User: Which surface of the target, a PadR family transcriptional regulator from Arthrobacter echini, does this nanobody cover?

Target: MRTILRYVSDGAWPLQWIRACLELAVLGSVIEAPLHGYGIAQHLEGRGFGRLKGGSLYPVLARLENAGHVEAAWQQGDFGPSRKYYTITGAGRRYLTDGLTQWKALARALDPAEEL

Starting nanobody: QVQLVESGGGLAKPGGSLRLSCVATGTLDNIVSEGWYRQAPGKDRELVAEIFVSGLKIYADSVKGRFTISRDDAKNAVYLQMSDLKSEDTAVYYCNINILVYSGGKKKIKQYWGQGTRVTVSS

The predicted pose of the binder on its target:
Amino acid sequence: MRTILRYVSDGAWPLQWIRACLELAVLGSVIEAPLHGYGIAQHLEGRGFGRLKGGSLYPVLARLENAGHVEAAWQQGDFGPSRKYYTITGAGRRYLTDGLTQWKALARALDPAEEL
Amino acid sequence: QVQLVESGGGLAKPGGSLRLSCVATGTLDNIVSEGWYRQAPGKDRELVAEIFVSGLKIYADSVKGRFTISRDDAKNAVYLQMSDLKSEDTAVYYCNINILVYSGGKKKIKQYWGQGTRVTVSS
């Protein structure tokens, strides 16, 4: 079996692949309901993306928020720290749908059996 | 308005089990998540377990494999099954609900808390 694909982090895929699609993976994690950052990280770990540290995840969330693909909803902490939840926007849903379509097209383009 | 009523705390021996229950009443629209926090003397309140409306469950590392969160939507109840209890699990446990609201034209998460139930683990 492919040993080259096993030398990256504890995720199921090479780190470069995970990094390339991480925006789409994050959007997918909040498609049904809001999550806070730790919930997003746990969801993605359960989907095979490996353990995402805050230094990897939070810059992606910031880019998505600045692009208008997610919105923040702040929890005012009565006890303990405030937490930021992320909700997907209409633009975020379109970005995810378009991105998944393009990734499927990329997979076909990589396959030498596919016709042009 | 939301009210949370907790039960199931008490004294346990190391290695023992307890089951915490939390029943919610009131306006329960737009729930995002429900969970359990705990606070030991002299420490900050910390997350123990959280269950999201999607069914996603998360746990503090210190309780993984020992504690299980679950939800009964028909009863508006959240449970924490605690097994293999340790002395460091001694704390007041609080039930929590997080609800998405619009306030001042912005989305916010409003928290509701129970009064807490004490769990003591000692030999």

Model: It covers two adjoining patches. One runs from the target's P34, L35 and H36 into a helix bearing Y38, G39, Q42 and H43, and mainly meets the binder's CDR2. The other includes the strand residues A73 to Q75, R83 and Y85, and mainly meets CDR3. Numbering is sequential along each chain, not an antibody scheme. All structures and binding changes here are computed predictions, not observations.

User: What does mutating the binder from F to L at position 52 do?

Model: Predicted binding is reduced. In CDR2, F52 lies against the target's L35 and H36, while leucine reaches only L35. The binder's L56 also loses L35 and G39, so the ring may support neighbouring contacts too.

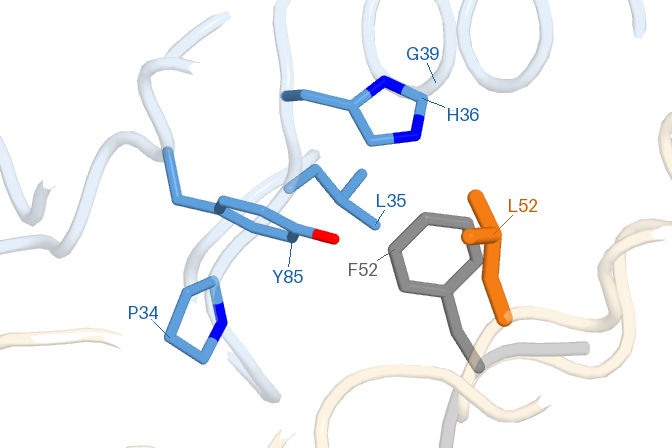
F to L at position 52 beside the target's L35 and H36, with the old side chain gray, the new one orange and target residues blue. Dashes in these pictures mark polar contacts in a single prediction; the text goes by what most predictions agree on, which may be fewer bonds.

User: What about S to N at position 54 with I to Q at position 109?

Model: The pair is predicted to be tolerated, so the starting design stays. N54 in CDR2 picks up the target's A33. In CDR3, polar Q109 keeps the target's Q75 and Y85 but loses isoleucine's contact with A73 and its backbone hydrogen bond to W74. Gains elsewhere may compensate.

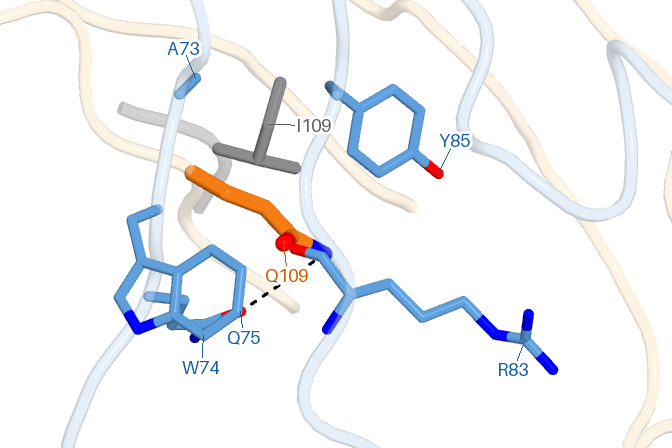
I to Q at position 109, with the target's A73, W74, Q75 and Y85.

User: And S to V at position 33 with L to I at position 56?

Model: Predicted binding is essentially unchanged. In CDR1, valine rests on the target's Y85, which serine only grazes. I56 keeps the target's H43 but gives up L35 and G39, so gain and loss may cancel.

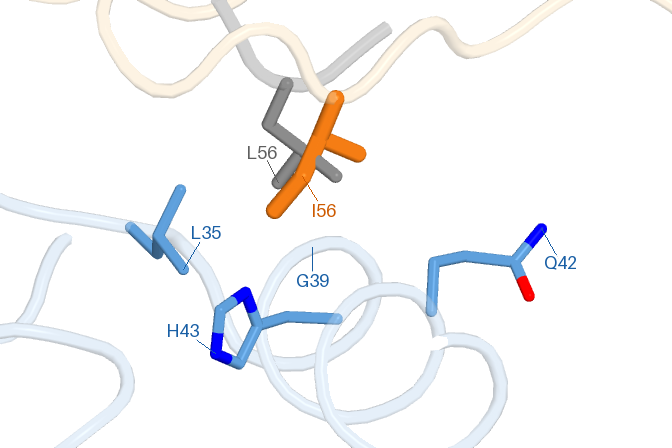
L to I at position 56, with the target's L35, G39 and H43.

User: How about V to L at position 32 with L to F at position 56?

Model: Predicted binding is improved, making this variant the best design so far. L32 in CDR1 keeps valine's partners, the target's P34 and Y85. F56 spans the target's L35 and H43, though it loses G39. The binder's S33 and E50 also gain hydrogen bonds to Y85. Larger hydrophobic side chains may fill the interface better, but neither mutation can be credited alone.

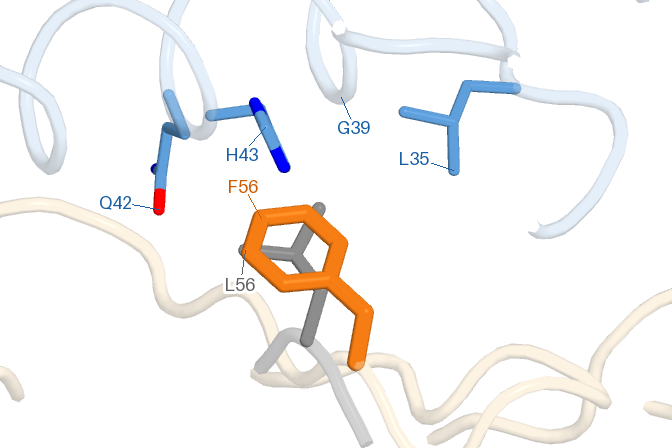
L to F at position 56, with the target's L35, G39 and H43.

User: From there, what of F to Y at position 56 with L to Y at position 100?

Model: This is predicted to be severely damaging. Y56 adds a hydrogen bond to the backbone of the target's H43, and Y100 in CDR3 reaches the target's P34. However, the binder's E50 loses its salt bridge to R83, F52 leaves H36, and S33 loses its bond to Y85. The added bulk may unsettle the fit.

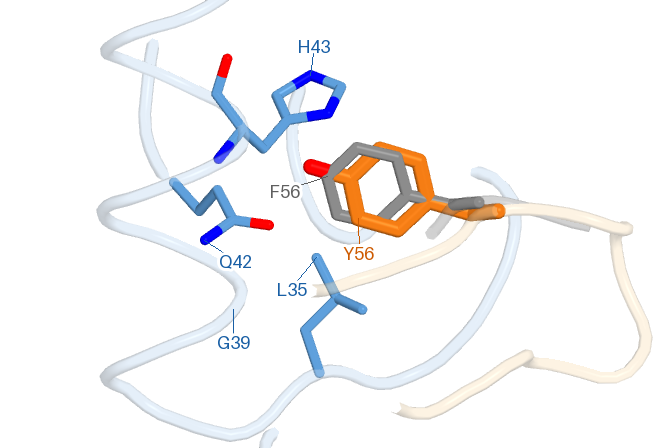
F to Y at position 56, with the target's L35 and H43.

User: Suppose S to I at position 33 comes with F to H at position 56?

Model: Predicted binding is greatly reduced, and no reliable complex emerges. Isoleucine cannot make serine's hydrogen bond to the target's Y85, and histidine offers the target's L35 a more polar ring. Either could matter.

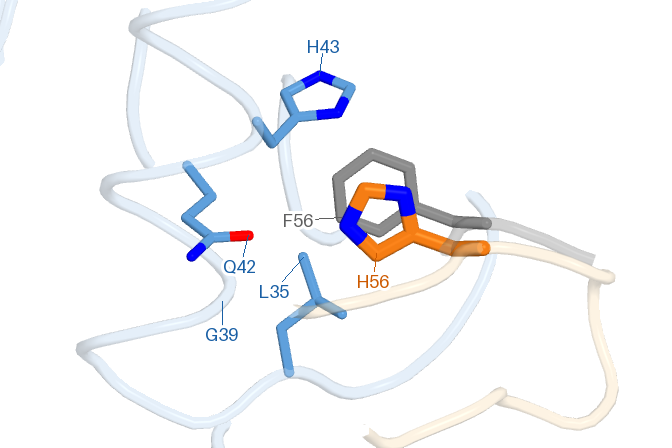
F to H at position 56, with the target's L35 and H43.

User: What happens with L to Y at position 32 and I to R at position 109?

Model: The pair is predicted to be highly damaging, leaving the binder's placement uncertain. Both original residues touch the target's Y85. Tyrosine may crowd that spot, and arginine may bring positive charge near the target's R83, but both explanations are conjecture.

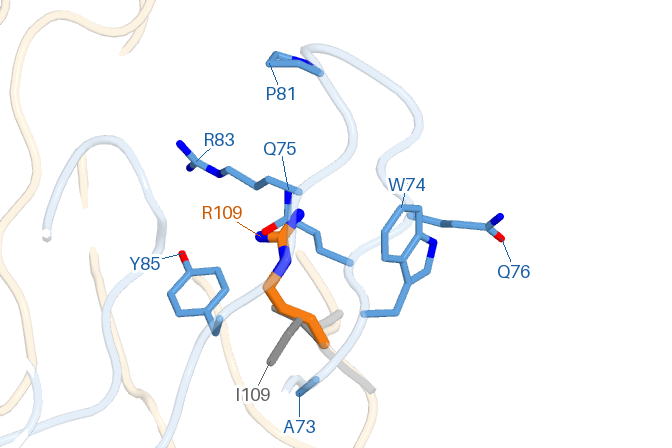
I to R at position 109, overlaid on the earlier design's pose, with the target's Q75, R83 and Y85.

User: And L to I at position 32 with E to V at position 50?

Model: Predicted binding is sharply reduced, with no trustworthy arrangement to inspect. Valine cannot replace the hydrogen bonds from E50 in CDR2 to the target's H36 and Y85, or its salt bridge to R83. That is a plausible cause, though isoleucine's shape beside the target's P34 could contribute.

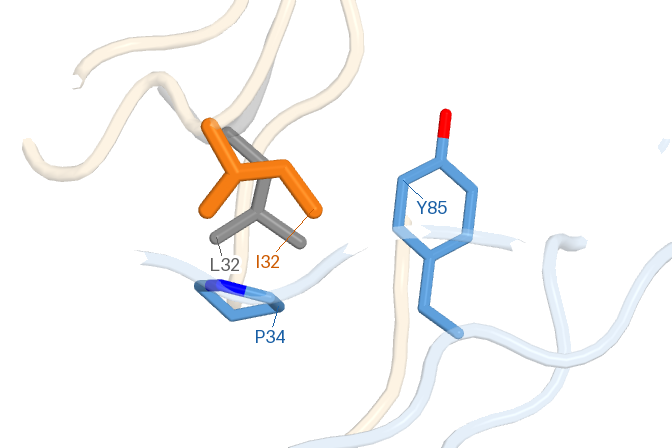
L to I at position 32, with the target's P34 and Y85.

User: How does V to I at position 53 fare with F to L at position 56?

Model: Predicted binding is much reduced. I53 in CDR2 makes no lasting contact, where valine brushes the target's A33. L56 still touches the target's L35 and H43, but the binder's S33 and Y37 lose hydrogen bonds to Y85 and R83. The local contacts hardly explain so large a drop.

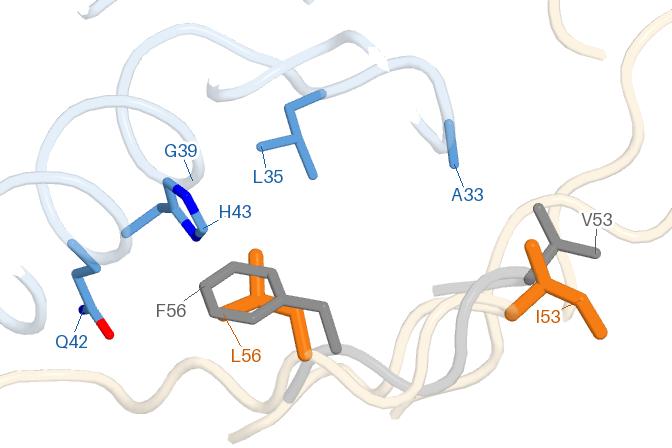
F to L at position 56 and V to I at position 53, with the target's A33, L35 and H43.

User: What about S to A at position 33 with K to Q at position 108?

Model: This is predicted to be advantageous and becomes the best design so far. Alanine trades a hydrogen bond to the target's Y85 for nonpolar contact. Q108 in CDR3, like lysine, only skims the target's W74. The binder's N98 regains a hydrogen bond to Q75, while E50 loses one to Y85. Which mutation helps is unresolved.

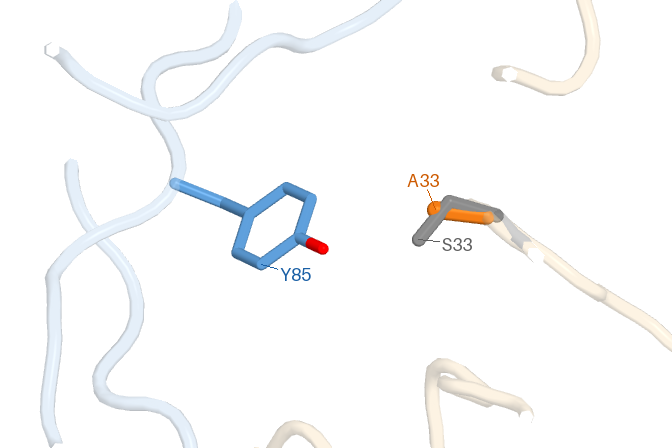
S to A at position 33, with the target's Y85.

User: And S to N at position 54 alone?

Model: Predicted binding is unchanged, so serine stays. Asparagine settles against the target's A33, where serine only brushes E32 and A33, but this peripheral contact seems to add little.

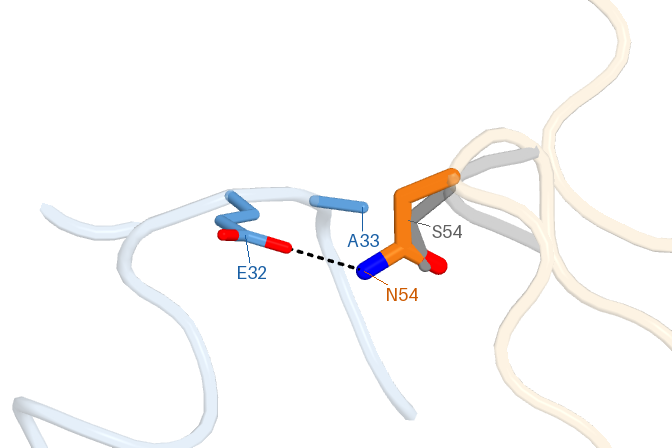
S to N at position 54, with the target's E32 and A33.

User: What does I to V at position 109 do?

Model: Predicted binding is improved, giving a new best design so far. Valine keeps the target's A73, W74, Q75 and Y85 and the backbone hydrogen bond to W74, though not one to Q76. The binder's N98 gains a hydrogen bond to Y85. Valine suits strand pairing, and its smaller size may let neighbours settle closer.

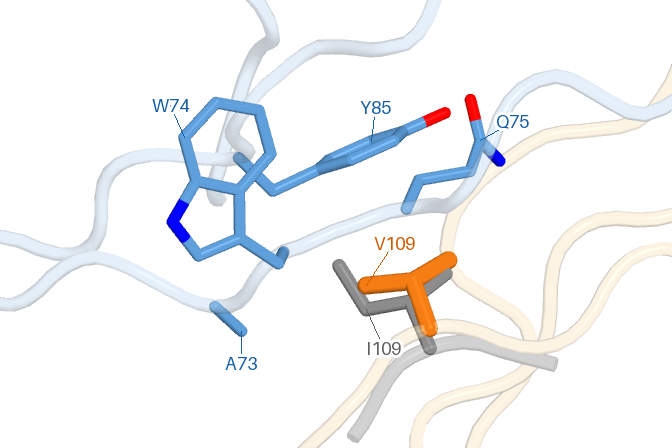
I to V at position 109, with the target's A73, W74, Q75 and Y85.

User: How about V to A at position 53 with I to V at position 58?

Model: The pair is predicted to be damaging. Position 53 still only grazes the target's A33. In CDR2, V58 keeps the target's Y38 and Q42 but loses G39, and the binder's N98 loses its bond to Q75. Isoleucine's extra carbon may help fill the space over that glycine.

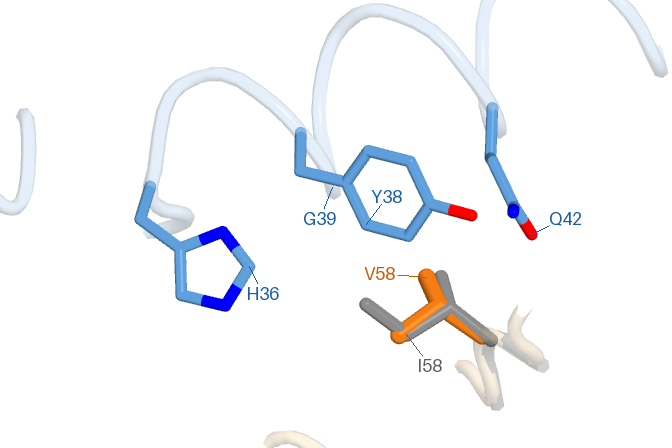
I to V at position 58, with the target's Y38, G39 and Q42.

User: And Q to I at position 108?

Model: It is predicted to be tolerated, with no gain, so glutamine remains. Both side chains make only glancing contact with the target's W74, and nearby hydrogen bonds are exchanged.

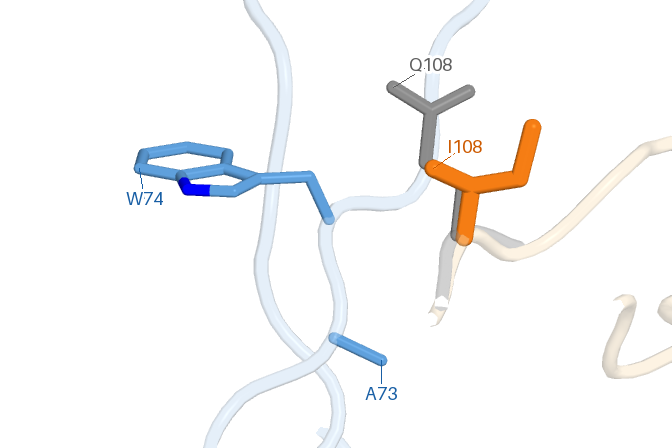
Q to I at position 108, with the target's A73 and W74.

User: What of S to G at position 54 with L to K at position 100?

Model: Predicted binding stays about the same. G54 skims the target's A33, and K100 skims the target's T87 instead of A73. Both positions appear marginal to the interface.

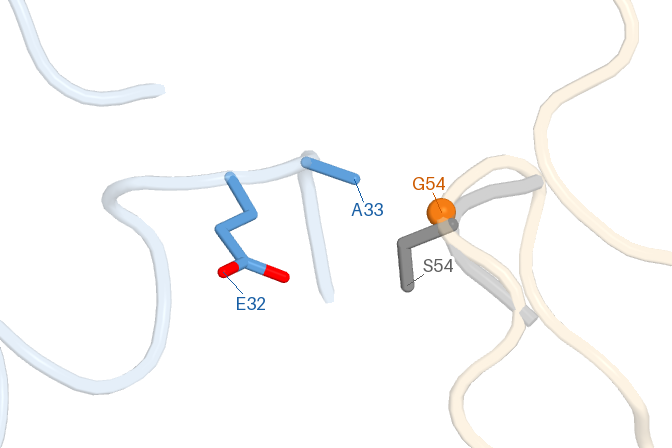
S to G at position 54, with the target's E32 and A33.

User: Suppose N to S at position 98 comes with K to V at position 107?

Model: Predicted binding is greatly reduced. In CDR3, serine loses asparagine's hydrogen bonds to the target's Q75 and Y85, probably because it is too short. V107 gains the target's T87, but the binder's L32, E50 and F52 lose P34, R83 and H36 respectively. Either mutation could contribute.

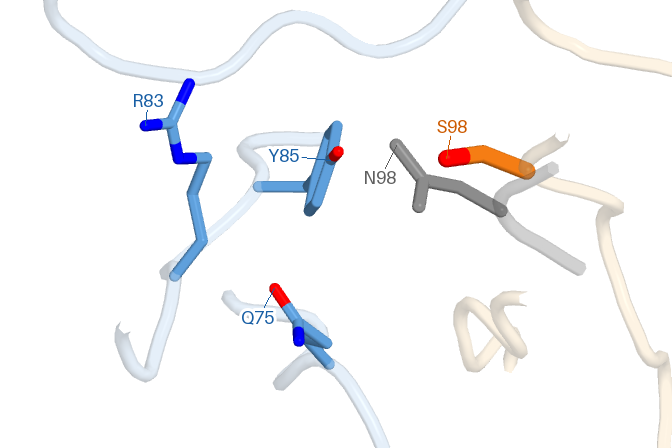
N to S at position 98, with the target's Q75, R83 and Y85.

User: And N to H at position 98?

Model: Histidine is predicted to be tolerated, and asparagine stays. It preserves the hydrogen bonds to the target's Q75 and Y85 and adds packing against Q75, perhaps offsetting the lost salt bridge between the binder's E50 and the target's R83.

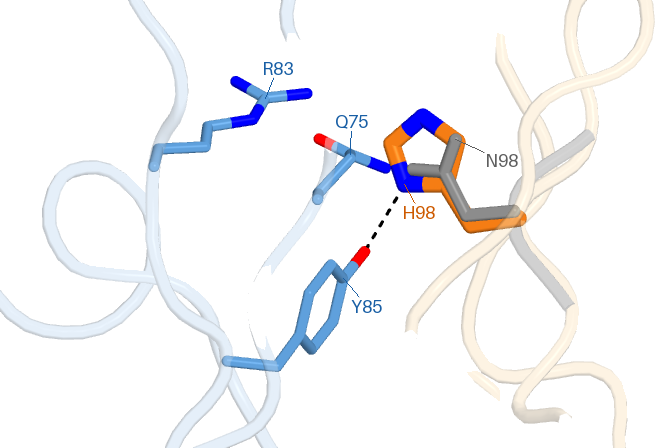
N to H at position 98, with the target's Q75, R83 and Y85.

User: Which design comes out best overall?

Model: The one carrying L32, A33, F56, Q108 and V109. Its predicted binding is greatly improved over the start, and its interface is modelled with confidence.

Final nanobody: QVQLVESGGGLAKPGGSLRLSCVATGTLDNILAEGWYRQAPGKDRELVAEIFVSGFKIYADSVKGRFTISRDDAKNAVYLQMSDLKSEDTAVYYCNINILVYSGGKKQVKQYWGQGTRVTVSS

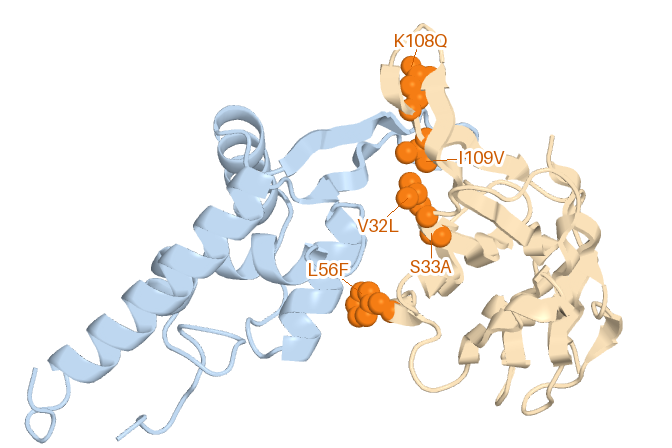
The final complex, with the target pale blue, the binder pale orange and side chains that differ from the start as orange spheres.

User: What does this target want from a binder?

Model: The predictions favor hydrophobic cover for the target's loop and helix: the binder's F52 on L35 and H36, F56 between L35 and H43, and I58 over Y38, G39 and Q42. Around the target's Y85 they favor the binder's L32, a small residue at 33, and compact V109 pairing with the strand at W74.

They also favor polar partners: the binder's E50 for the target's H36 and R83, and asparagine or histidine at 98 for Q75 and Y85. The framework contributes too, with Y37 meeting the target's R83, and R45 and W113 flanking F79. Binder positions 54 and 108 are permissive.

The predictions argue against leucine at 52. Less certainly, because these come from paired mutations, they suggest avoiding tyrosine at 32, a hydrophobic residue at 50, a polar ring at 56, shorter side chains at 58 or 98, and arginine at 109.